Researcher: The target is the Bacteroidota type IV secretion protein Rhs, or possibly one domain of it: MKYLPPIIIFLLLSSANLLAQKKKEVKQHKIKSSYTTVTENGKTINEDKSVFDAKGNEIEKTNYNKEGVLTSVVKFKYNGEGDAVEELEYDAKNSLKEKRVMKYNGLGEKTEELVYDKDDKLLKKHSYTYDGKGLKTERKTVDASGKIISVKKYGYEFK

The starting design is a 91-residue minibinder: MSKEEILALIELTIKEIIRNQREINKALRRWVASSGLAEGYALDNRGDPPTAEDAFEDPKVNYERKEKEYGANIKILYAILFELIKLLKAL

This is the structural model for those sequences.
């Protein structure tokens, strides 16, 4: 009675294998970038482009407007859990527009988002709350001095 | 098994439950962001990009698949957790 049944040990090992198998599949497919284009009336335009790291995380996104003109490039950095902890947004002239730093709870839910301008000056902080399904319920925004400047609430209707 | 070994396996099992639940919740947030179910939700989720394995799958299909797969794992992990708790109580 002091031993785990073999079935329980097998099930624990099977769960660990699922995670390892998923990471192996990303490496095997070797997807480093993707892009889309659309052709209308004989004109081909870009829609987006993404670049991924070896773990399959998106490290760069290039955005285009409806005319196919580049509007922004967003670059991401990740923690060991695969959560995006830093976001750098560049405008069409490749100038830094904004930096965001994100913090997470133990469920991988973003709890804070610090927004900086191009000169690393704090502009605002967002704080988030979540329901039991991990959907946002509220965003509170304070400015650099901690003054509340907005409260947004999220409601959902399914089916 | 010793008390310490049972407690370590309980901790591992809880960590695995959390890891699986995290994947379901992330997929749900991504689907909601793509669907327009809540105005402005997509703008607030910019820091939640999909991985390469998820980037080319419809967000609803991705959520339903992950809920099924990780949900099944969670059911098994809860069964393991209950058995570990029984072993602990038997000490």
């Amino acid at each position: 009675m002091k031993y785990l049944p073999p079935i329980i040990i097998f099930l624990l090992l099977s769960s660990a294998n699922l995670l390892a198998q998923k990471k192996k599949e990303v490496k095997q497919h070797k997807i480093k970038s993707s892009y889309t284009t659309v052709t209308e009336n004989g004109k081909t335009i870009n829609e987006d482009k993404s670049v991924f790291d070896a773990k399959g995380n998106e490290i760069e996104k290039t955005n285009y407007n409806k005319e196919g003109v580049l509007t922004s490039v967003v670059k991401f950095k990740y923690n060991g859990e695969g959560d995006a902890v830093e976001e750098l947004e560049y405008d069409a002239k490749n100038s830094l527009k904004e930096k965001r730093v994100m913090k997470y709870n133990g469920l991988g839910e973003k709890t804070e988002e610090l927004v900086y301008d191009k000169d690393d000056k704090l502009l605002k902080k967002h704080s988030y709350t979540y329901d039991g399904k991990g959907l946002k319920t509220e965003r509170k925004t304070v400015d650099a001095s901690g003054k509340i400047i907005s409260v947004k609430k999220y409601g959902y209707e399914f089916k | 098994m010793s008390k310490e070994e049972i407690l370590a396996l309980i901790e591992l099992t809880i960590k695995e439950i959390i890891r699986n639940q995290r994947e379901i919740n992330k997929a749900l947030r991504r689907w909601v962001a793509s669907s327009g179910l809540a105005e402005g939700y997509a703008l607030d989720n910019r820091g939640d990009p999909p991985t390469a394995e998820d980037a080319f799958e419809d967000p609803k299909v991705n959520y339903e698949r992950k809920e099924k797969e990780y949900g099944a794992n969670i059911k098994i992990l809860y069964a393991i957790l209950f058995e570990l708790i029984k072993l602990l109580k038997a000490l």

How does it sit?

Modeller: Every structure and binding outcome here is a computed prediction, with nothing measured in an assay. The binder's first helix lies against target loops around L107 and L135. A long binder loop then crosses the target's strands, pairing D44 with target R139 and K152, and R46 with target E87, E89 and E98. The second helix rests on target F52 and G56, and the third meets the target's N-terminal helix. This design is our initial template, the best so far, against which a variant is judged.

Researcher: Tell me plainly whether T13S, R22K and E83D are predicted to help or harm binding.

Modeller: They harm it. Lysine at binder position 22 still lies against target L107 and G108, but loses arginine's salt bridge to target D83 and hydrogen bond to the E81 backbone. Positive charge alone may not replace arginine's reach and branched tip. The shortened binder residues 13 and 83 also leave target L12 and I8, so the blame may be shared.

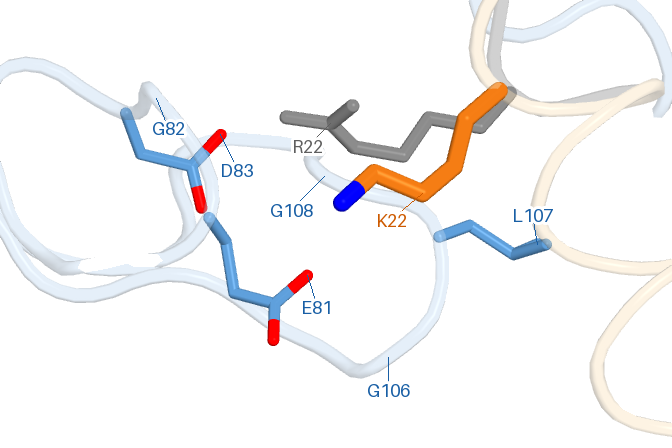
R22K near target E81, D83 and L107, with the old side chain gray, the new one orange and target residues blue. Dashes in these pictures mark polar contacts in a single prediction; some don't hold up in repeat predictions, and the text doesn't count them.

Researcher: Is the variant with N25Y, K66Y and N73I a predicted upgrade?

Modeller: No, a downgrade. In the first helix, Y25 gains a hydrogen bond to the backbone of target G132, but neither new third-helix residue holds a contact. The pose shifts and binder F56 leaves target S34, which may outweigh the added bond.

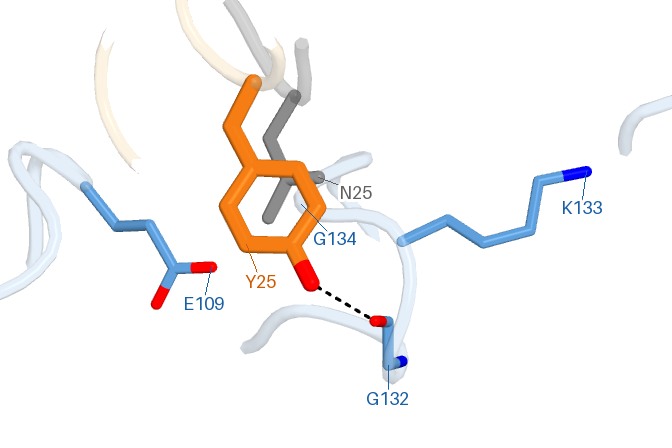
N25Y beside target G132, K133 and G134.

Researcher: What's the modelled binding outcome of I18L, N25Y and V32R?

Modeller: A large reduction, with no reliable placement of the binder. V32 normally nestles against target L135 and Y156, a hydrophobic spot that probably suits a long, charged arginine poorly. But I18L also alters the residue touching target L107, and N25Y is present again.

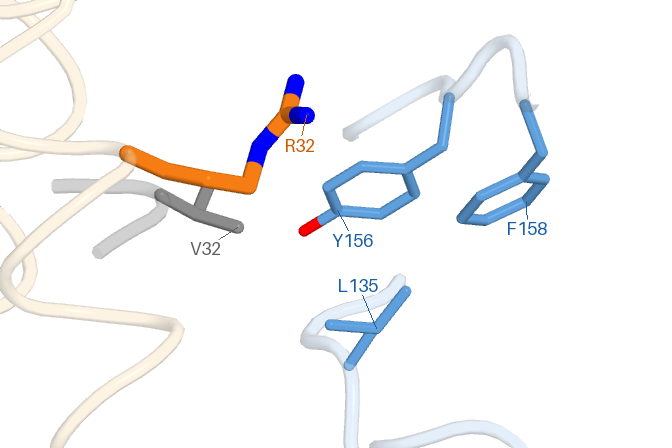
V32R with target L135, Y156 and F158.

Researcher: Should G47L, T51F and E53S let the binder engage the target more strongly?

Modeller: No, less strongly, by prediction. The loop's new F51 reaches target H29 and N57 as well as G56, but L47 finds no lasting partner and S53 gives up target V26. The pose moves too, so the larger side chains may not fit the original arrangement.

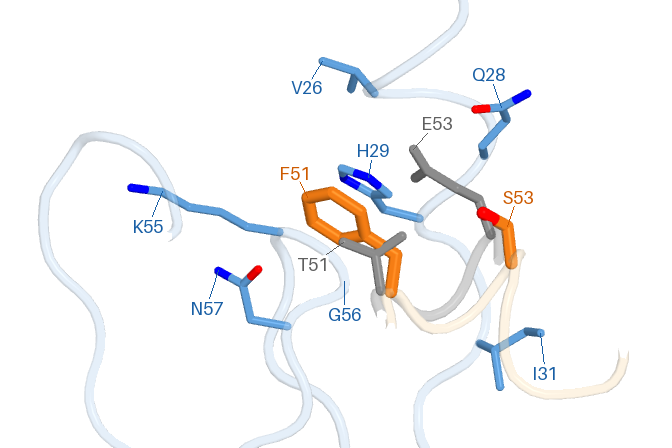
T51F and E53S near target V26, H29, G56 and N57.

Researcher: Do R29Y, T51G and L87V do anything to predicted binding?

Modeller: Yes, they weaken it greatly, leaving the pose uncertain. Binder R29 donates hydrogen bonds to the backbone of target G108 and G134, which tyrosine is unlikely to reproduce. The other substitutions trim side chains that touch target G56 and L4, and could contribute.

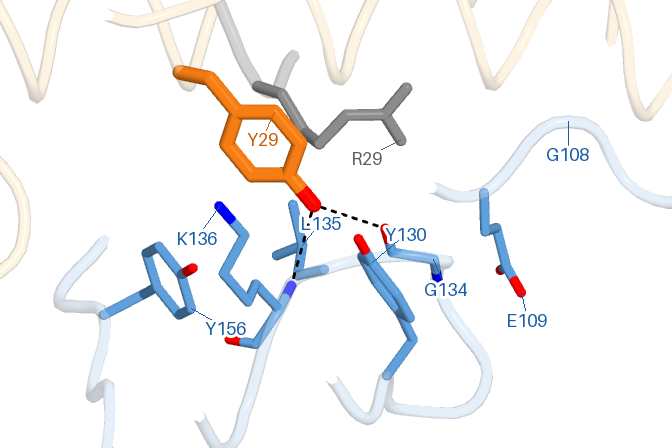
R29Y with target G108, G134 and L135.

Researcher: Do R29K, I80V and E83L help or harm in the prediction?

Modeller: They harm it badly, and no dependable pose emerges. Lysine keeps the charge of binder R29 but may be unable to bridge the two target loops. The other substitutions change the third helix where it meets target I8, L11 and L12, so the cause isn't isolated.

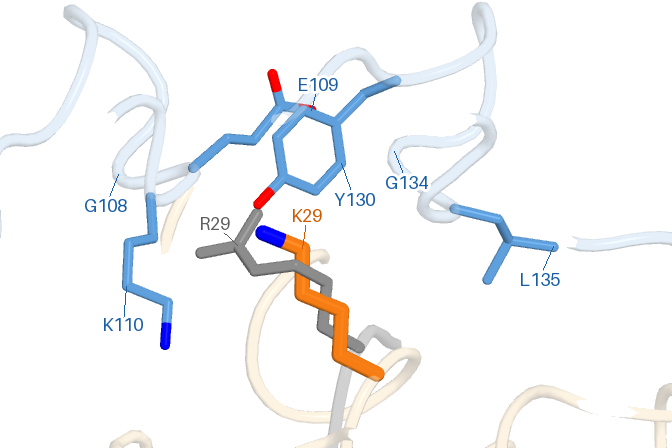
R29K with target G108, G134 and L135.

Researcher: Are R22D, E53D and Y70E expected to be an upgrade?

Modeller: No, a steep downgrade, without a trustworthy pose. R22D would put a negative charge near target E81 and D83, plausibly turning attraction into repulsion. Binder E53 only contacts target V26 in the template, and Y70 has no regular partner, making them less obvious suspects.

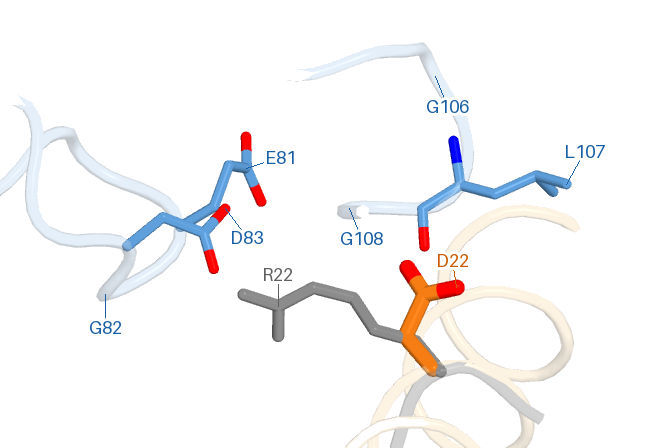
R22D near target E81, D83 and L107.

Researcher: What outcome is computed for A42G, L43P and N45D?

Modeller: An improvement in binding, and this variant becomes the template. Binder N45 offered a hydrogen bond to target K136, whereas D45 forms salt bridges with target K136, R139 and K152 and hydrogen-bonds to Y154. An acid suits that basic cluster. Binder L37 and E39 also gain backbone hydrogen bonds to target E157 and G155, as at the edge of a sheet. G42 and P43 hardly meet the target but may reshape the loop, so the credit belongs to the set.

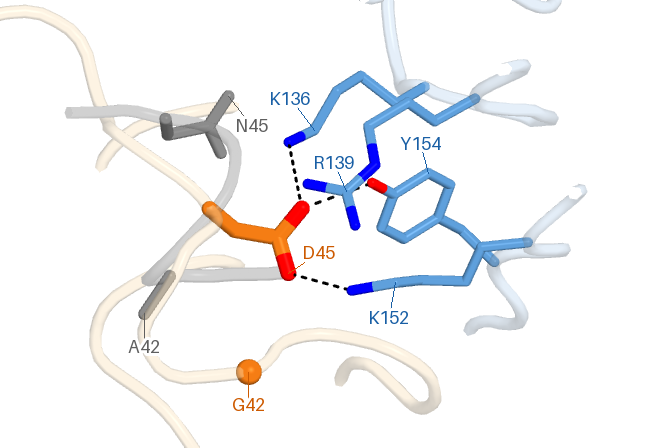
N45D and A42G near target K136, R139, K152 and Y154, with the old binder laid onto the new pose.

Researcher: Are L28F, L37W and G42Y predicted to make it engage more strongly?

Modeller: No, much less strongly. Binder F28 keeps target L135 but loses F158. W37 still touches target F158, yet the backbone bonds from binder positions 37, 39 and 40 disappear, and Y42 only grazes the target. The added bulk may pull the loop out of register.

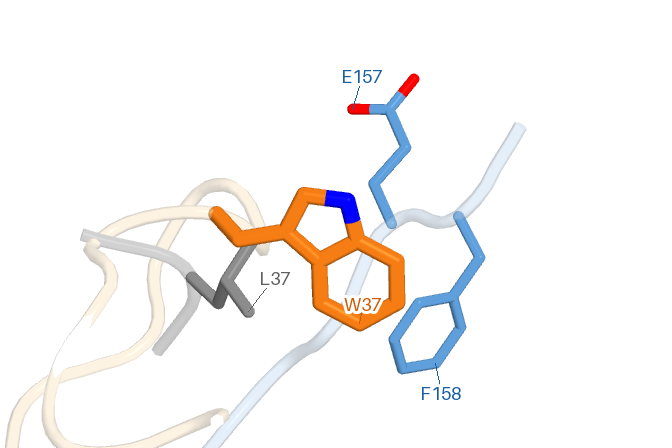
L37W beside target E157 and F158.

Researcher: Do R29I, R65D and I80K affect modelled binding at all?

Modeller: Yes, they weaken it sharply, and the binder has no convincing placement. Its R65 and I80 make no persistent contact in this template. That points suspicion at R29I, since an isoleucine side chain cannot hydrogen-bond to the backbone of target G108 and G134.

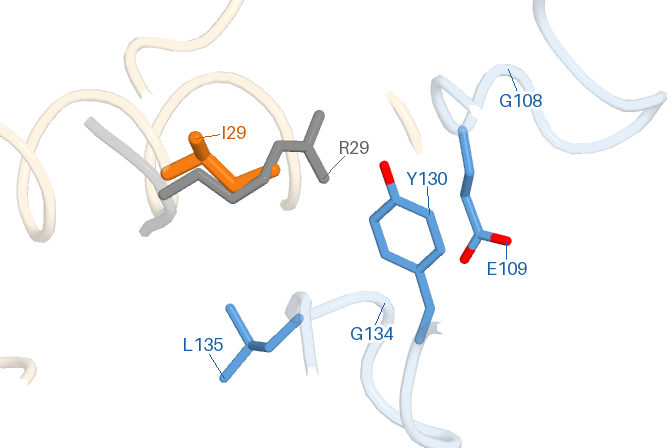
R29I with target G108, G134 and L135.

Researcher: Plainly, does the prediction have E39D, P49E and A52L helping or harming?

Modeller: Harming. Binder P49 sat on target F76, Y78 and A84. Glutamate keeps only F76 and approaches the like-charged target E58, while binder R46 loses its salt bridges to target E89 and E98. D39 and L52 retain their backbone bonds, so I suspect the acid on that aromatic patch.

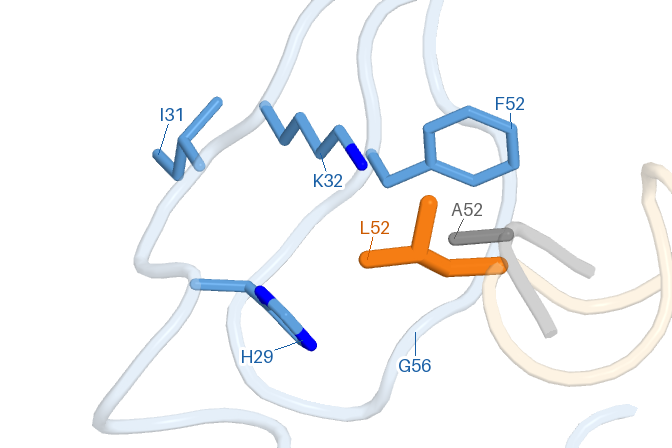
A52L among target I31, K32, F52 and G56.

Researcher: Do L9M, E53D and L87N amount to a predicted upgrade?

Modeller: No, more of a sidegrade, and the template stays. None of these positions had a firm contact in it. Now binder M9 brushes target I9 and L13, D53 brushes V26 and K27, and N87 rests on Y3. These additions seem to count for little.

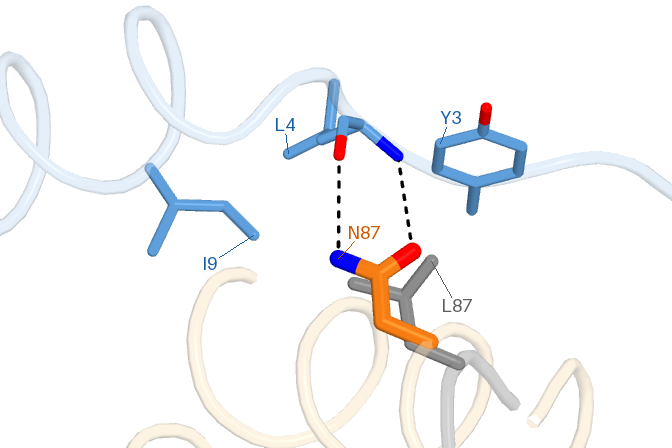
L87N near target Y3, L4 and I9.

Researcher: What's the expected binding outcome of L37F, E39P and Y41L?

Modeller: A reduction. Binder positions 37 and 39 lose their backbone bonds to target E157 and G155, and proline has no backbone NH to donate. L41 abandons the contacts tyrosine made with target K136, Y154 and Y156, and binder D45 loses target K136. This stretch of loop seems to work as a unit.

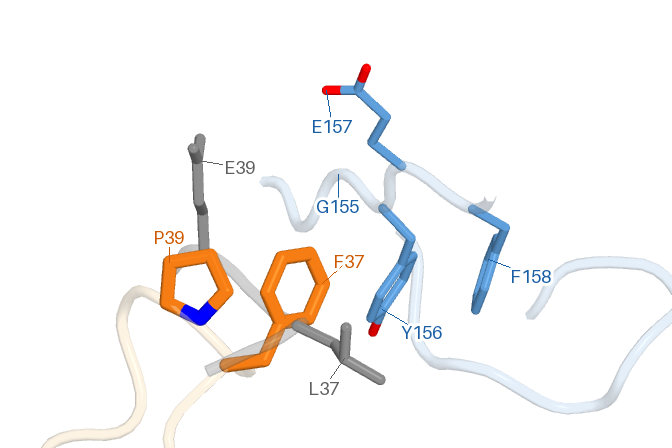
L37F and E39P along target G155, Y156, E157 and F158.

Researcher: Will E16A, R29W and A38I give stronger engagement in the model?

Modeller: No, far weaker. Binder W29 lies on target K136 and Y154 instead of bonding to G108 and G134. The pose shifts, I38 loses alanine's contact with target Y156, and binder V32 leaves its hydrophobic patch. A16, like E16, has no stable partner. Losing R29 again looks costly, although a crowded position 38 could matter too.

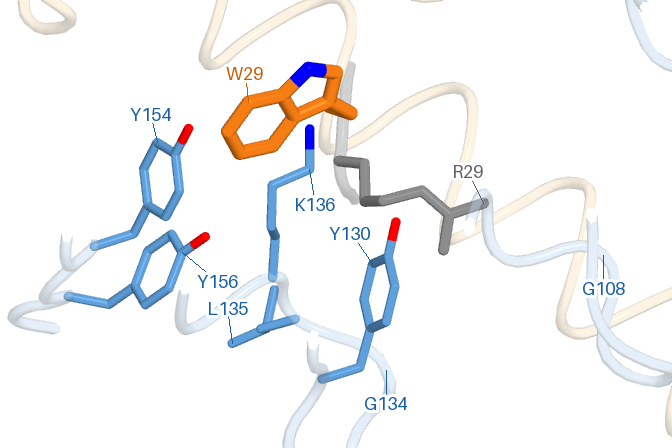
R29W among target G108, G134, K136 and Y154.

Researcher: Do R19M, I80V and E83Q do anything to computed binding?

Modeller: Not really, they're neutral, so they aren't kept. Binder M19 drops a faint contact with target E81, V80 meets target L12 and L13, and Q83 touches L4 and hydrogen-bonds to the K2 backbone. Tolerance of I80V here hints that it wasn't the main problem alongside R29K, though the template differs.

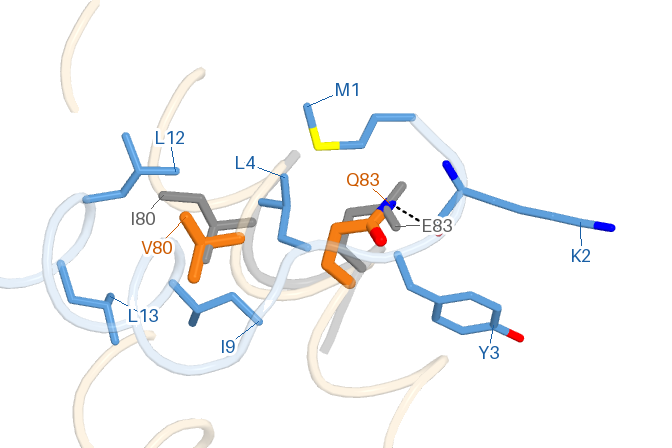
I80V and E83Q near target K2, L4, L12 and L13.

Researcher: Are E16Q, E39M and Y41W predicted to help or harm?

Modeller: Neither, really, and the template stands. Binder Q16 skims target L19. M39 preserves the backbone bond to target G155 and removes a negative charge near E157, while W41 keeps target K136 but loses Y154 and Y156. Gains and losses may cancel.

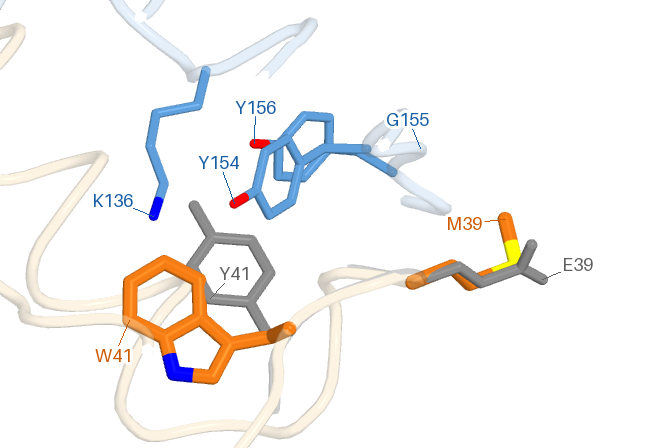
E39M and Y41W near target K136, Y154, G155 and Y156.

Researcher: Is the variant with E39K, G47P and F56Q a modelled upgrade?

Modeller: Yes, an upgrade, and it becomes the template. Binder K39 keeps the backbone bond to target G155 and replaces a like-charge pairing with a salt bridge to target E157. That is the most visible gain, though binder Y41 loses its hydrogen bond to target Y156, and D44 its bridge to R139. P47 and Q56 have no consistent contacts, but proline could stiffen the loop, so K39 can't take sole credit.

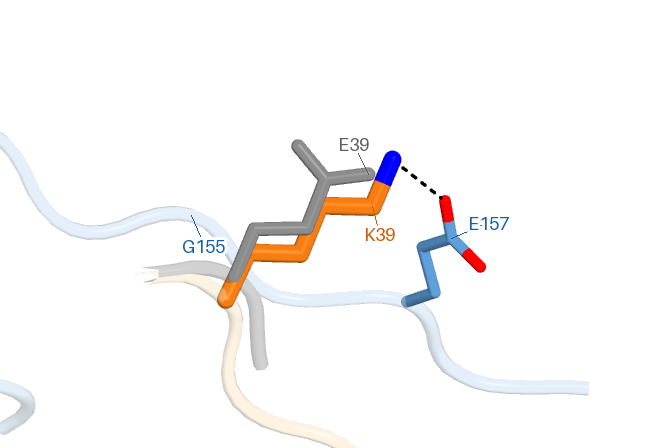
E39K beside target G155 and E157.

Researcher: Which design is best overall?

Modeller: That last one, carrying E39K, A42G, L43P, N45D, G47P and F56Q. It is predicted to bind far better than the start, with a confidently modelled interface. Its sequence is: MSKEEILALIELTIKEIIRNQREINKALRRWVASSGLAKGYGPDDRPDPPTAEDAQEDPKVNYERKEKEYGANIKILYAILFELIKLLKAL

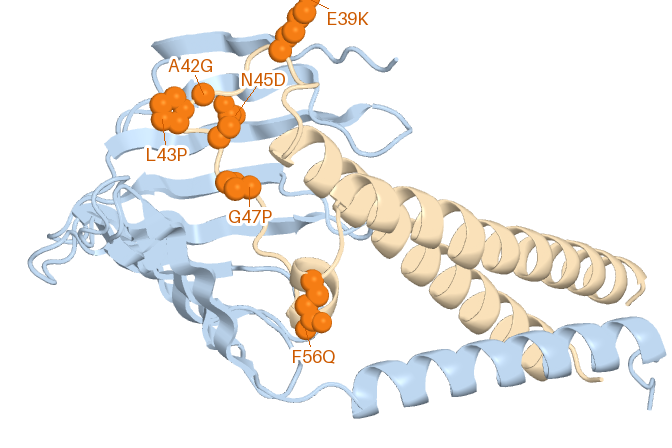
The whole final complex, with the target pale blue, the binder pale orange and side chains that differ from the start as orange spheres.

Researcher: So what does this target want from a binder?

Modeller: The predictions favor a first helix with arginine at 22, for target E81 and D83, and at 29, for the backbone of target G108 and G134. Binder L28 and V32 supply modestly sized hydrophobic side chains for target L135, Y156 and F158.

In the loop, they favor backbone pairing through binder positions 37 and 39, an aromatic at 41, and matched charges: K39 for target E157, D44 for R100 and K124, D45 for K136, R139 and K152, and R46 for E87, E89 and E98. Binder P49 and A52 fit against target F76, Y78 and F52, while the far end of the third helix appears more forgiving.

They argue against replacing either first-helix arginine at 22 or 29, even with lysine, and against added bulk at 37, proline at 39 or an acid at 49. Since the substitutions come in groups, each of those preferences remains an inference.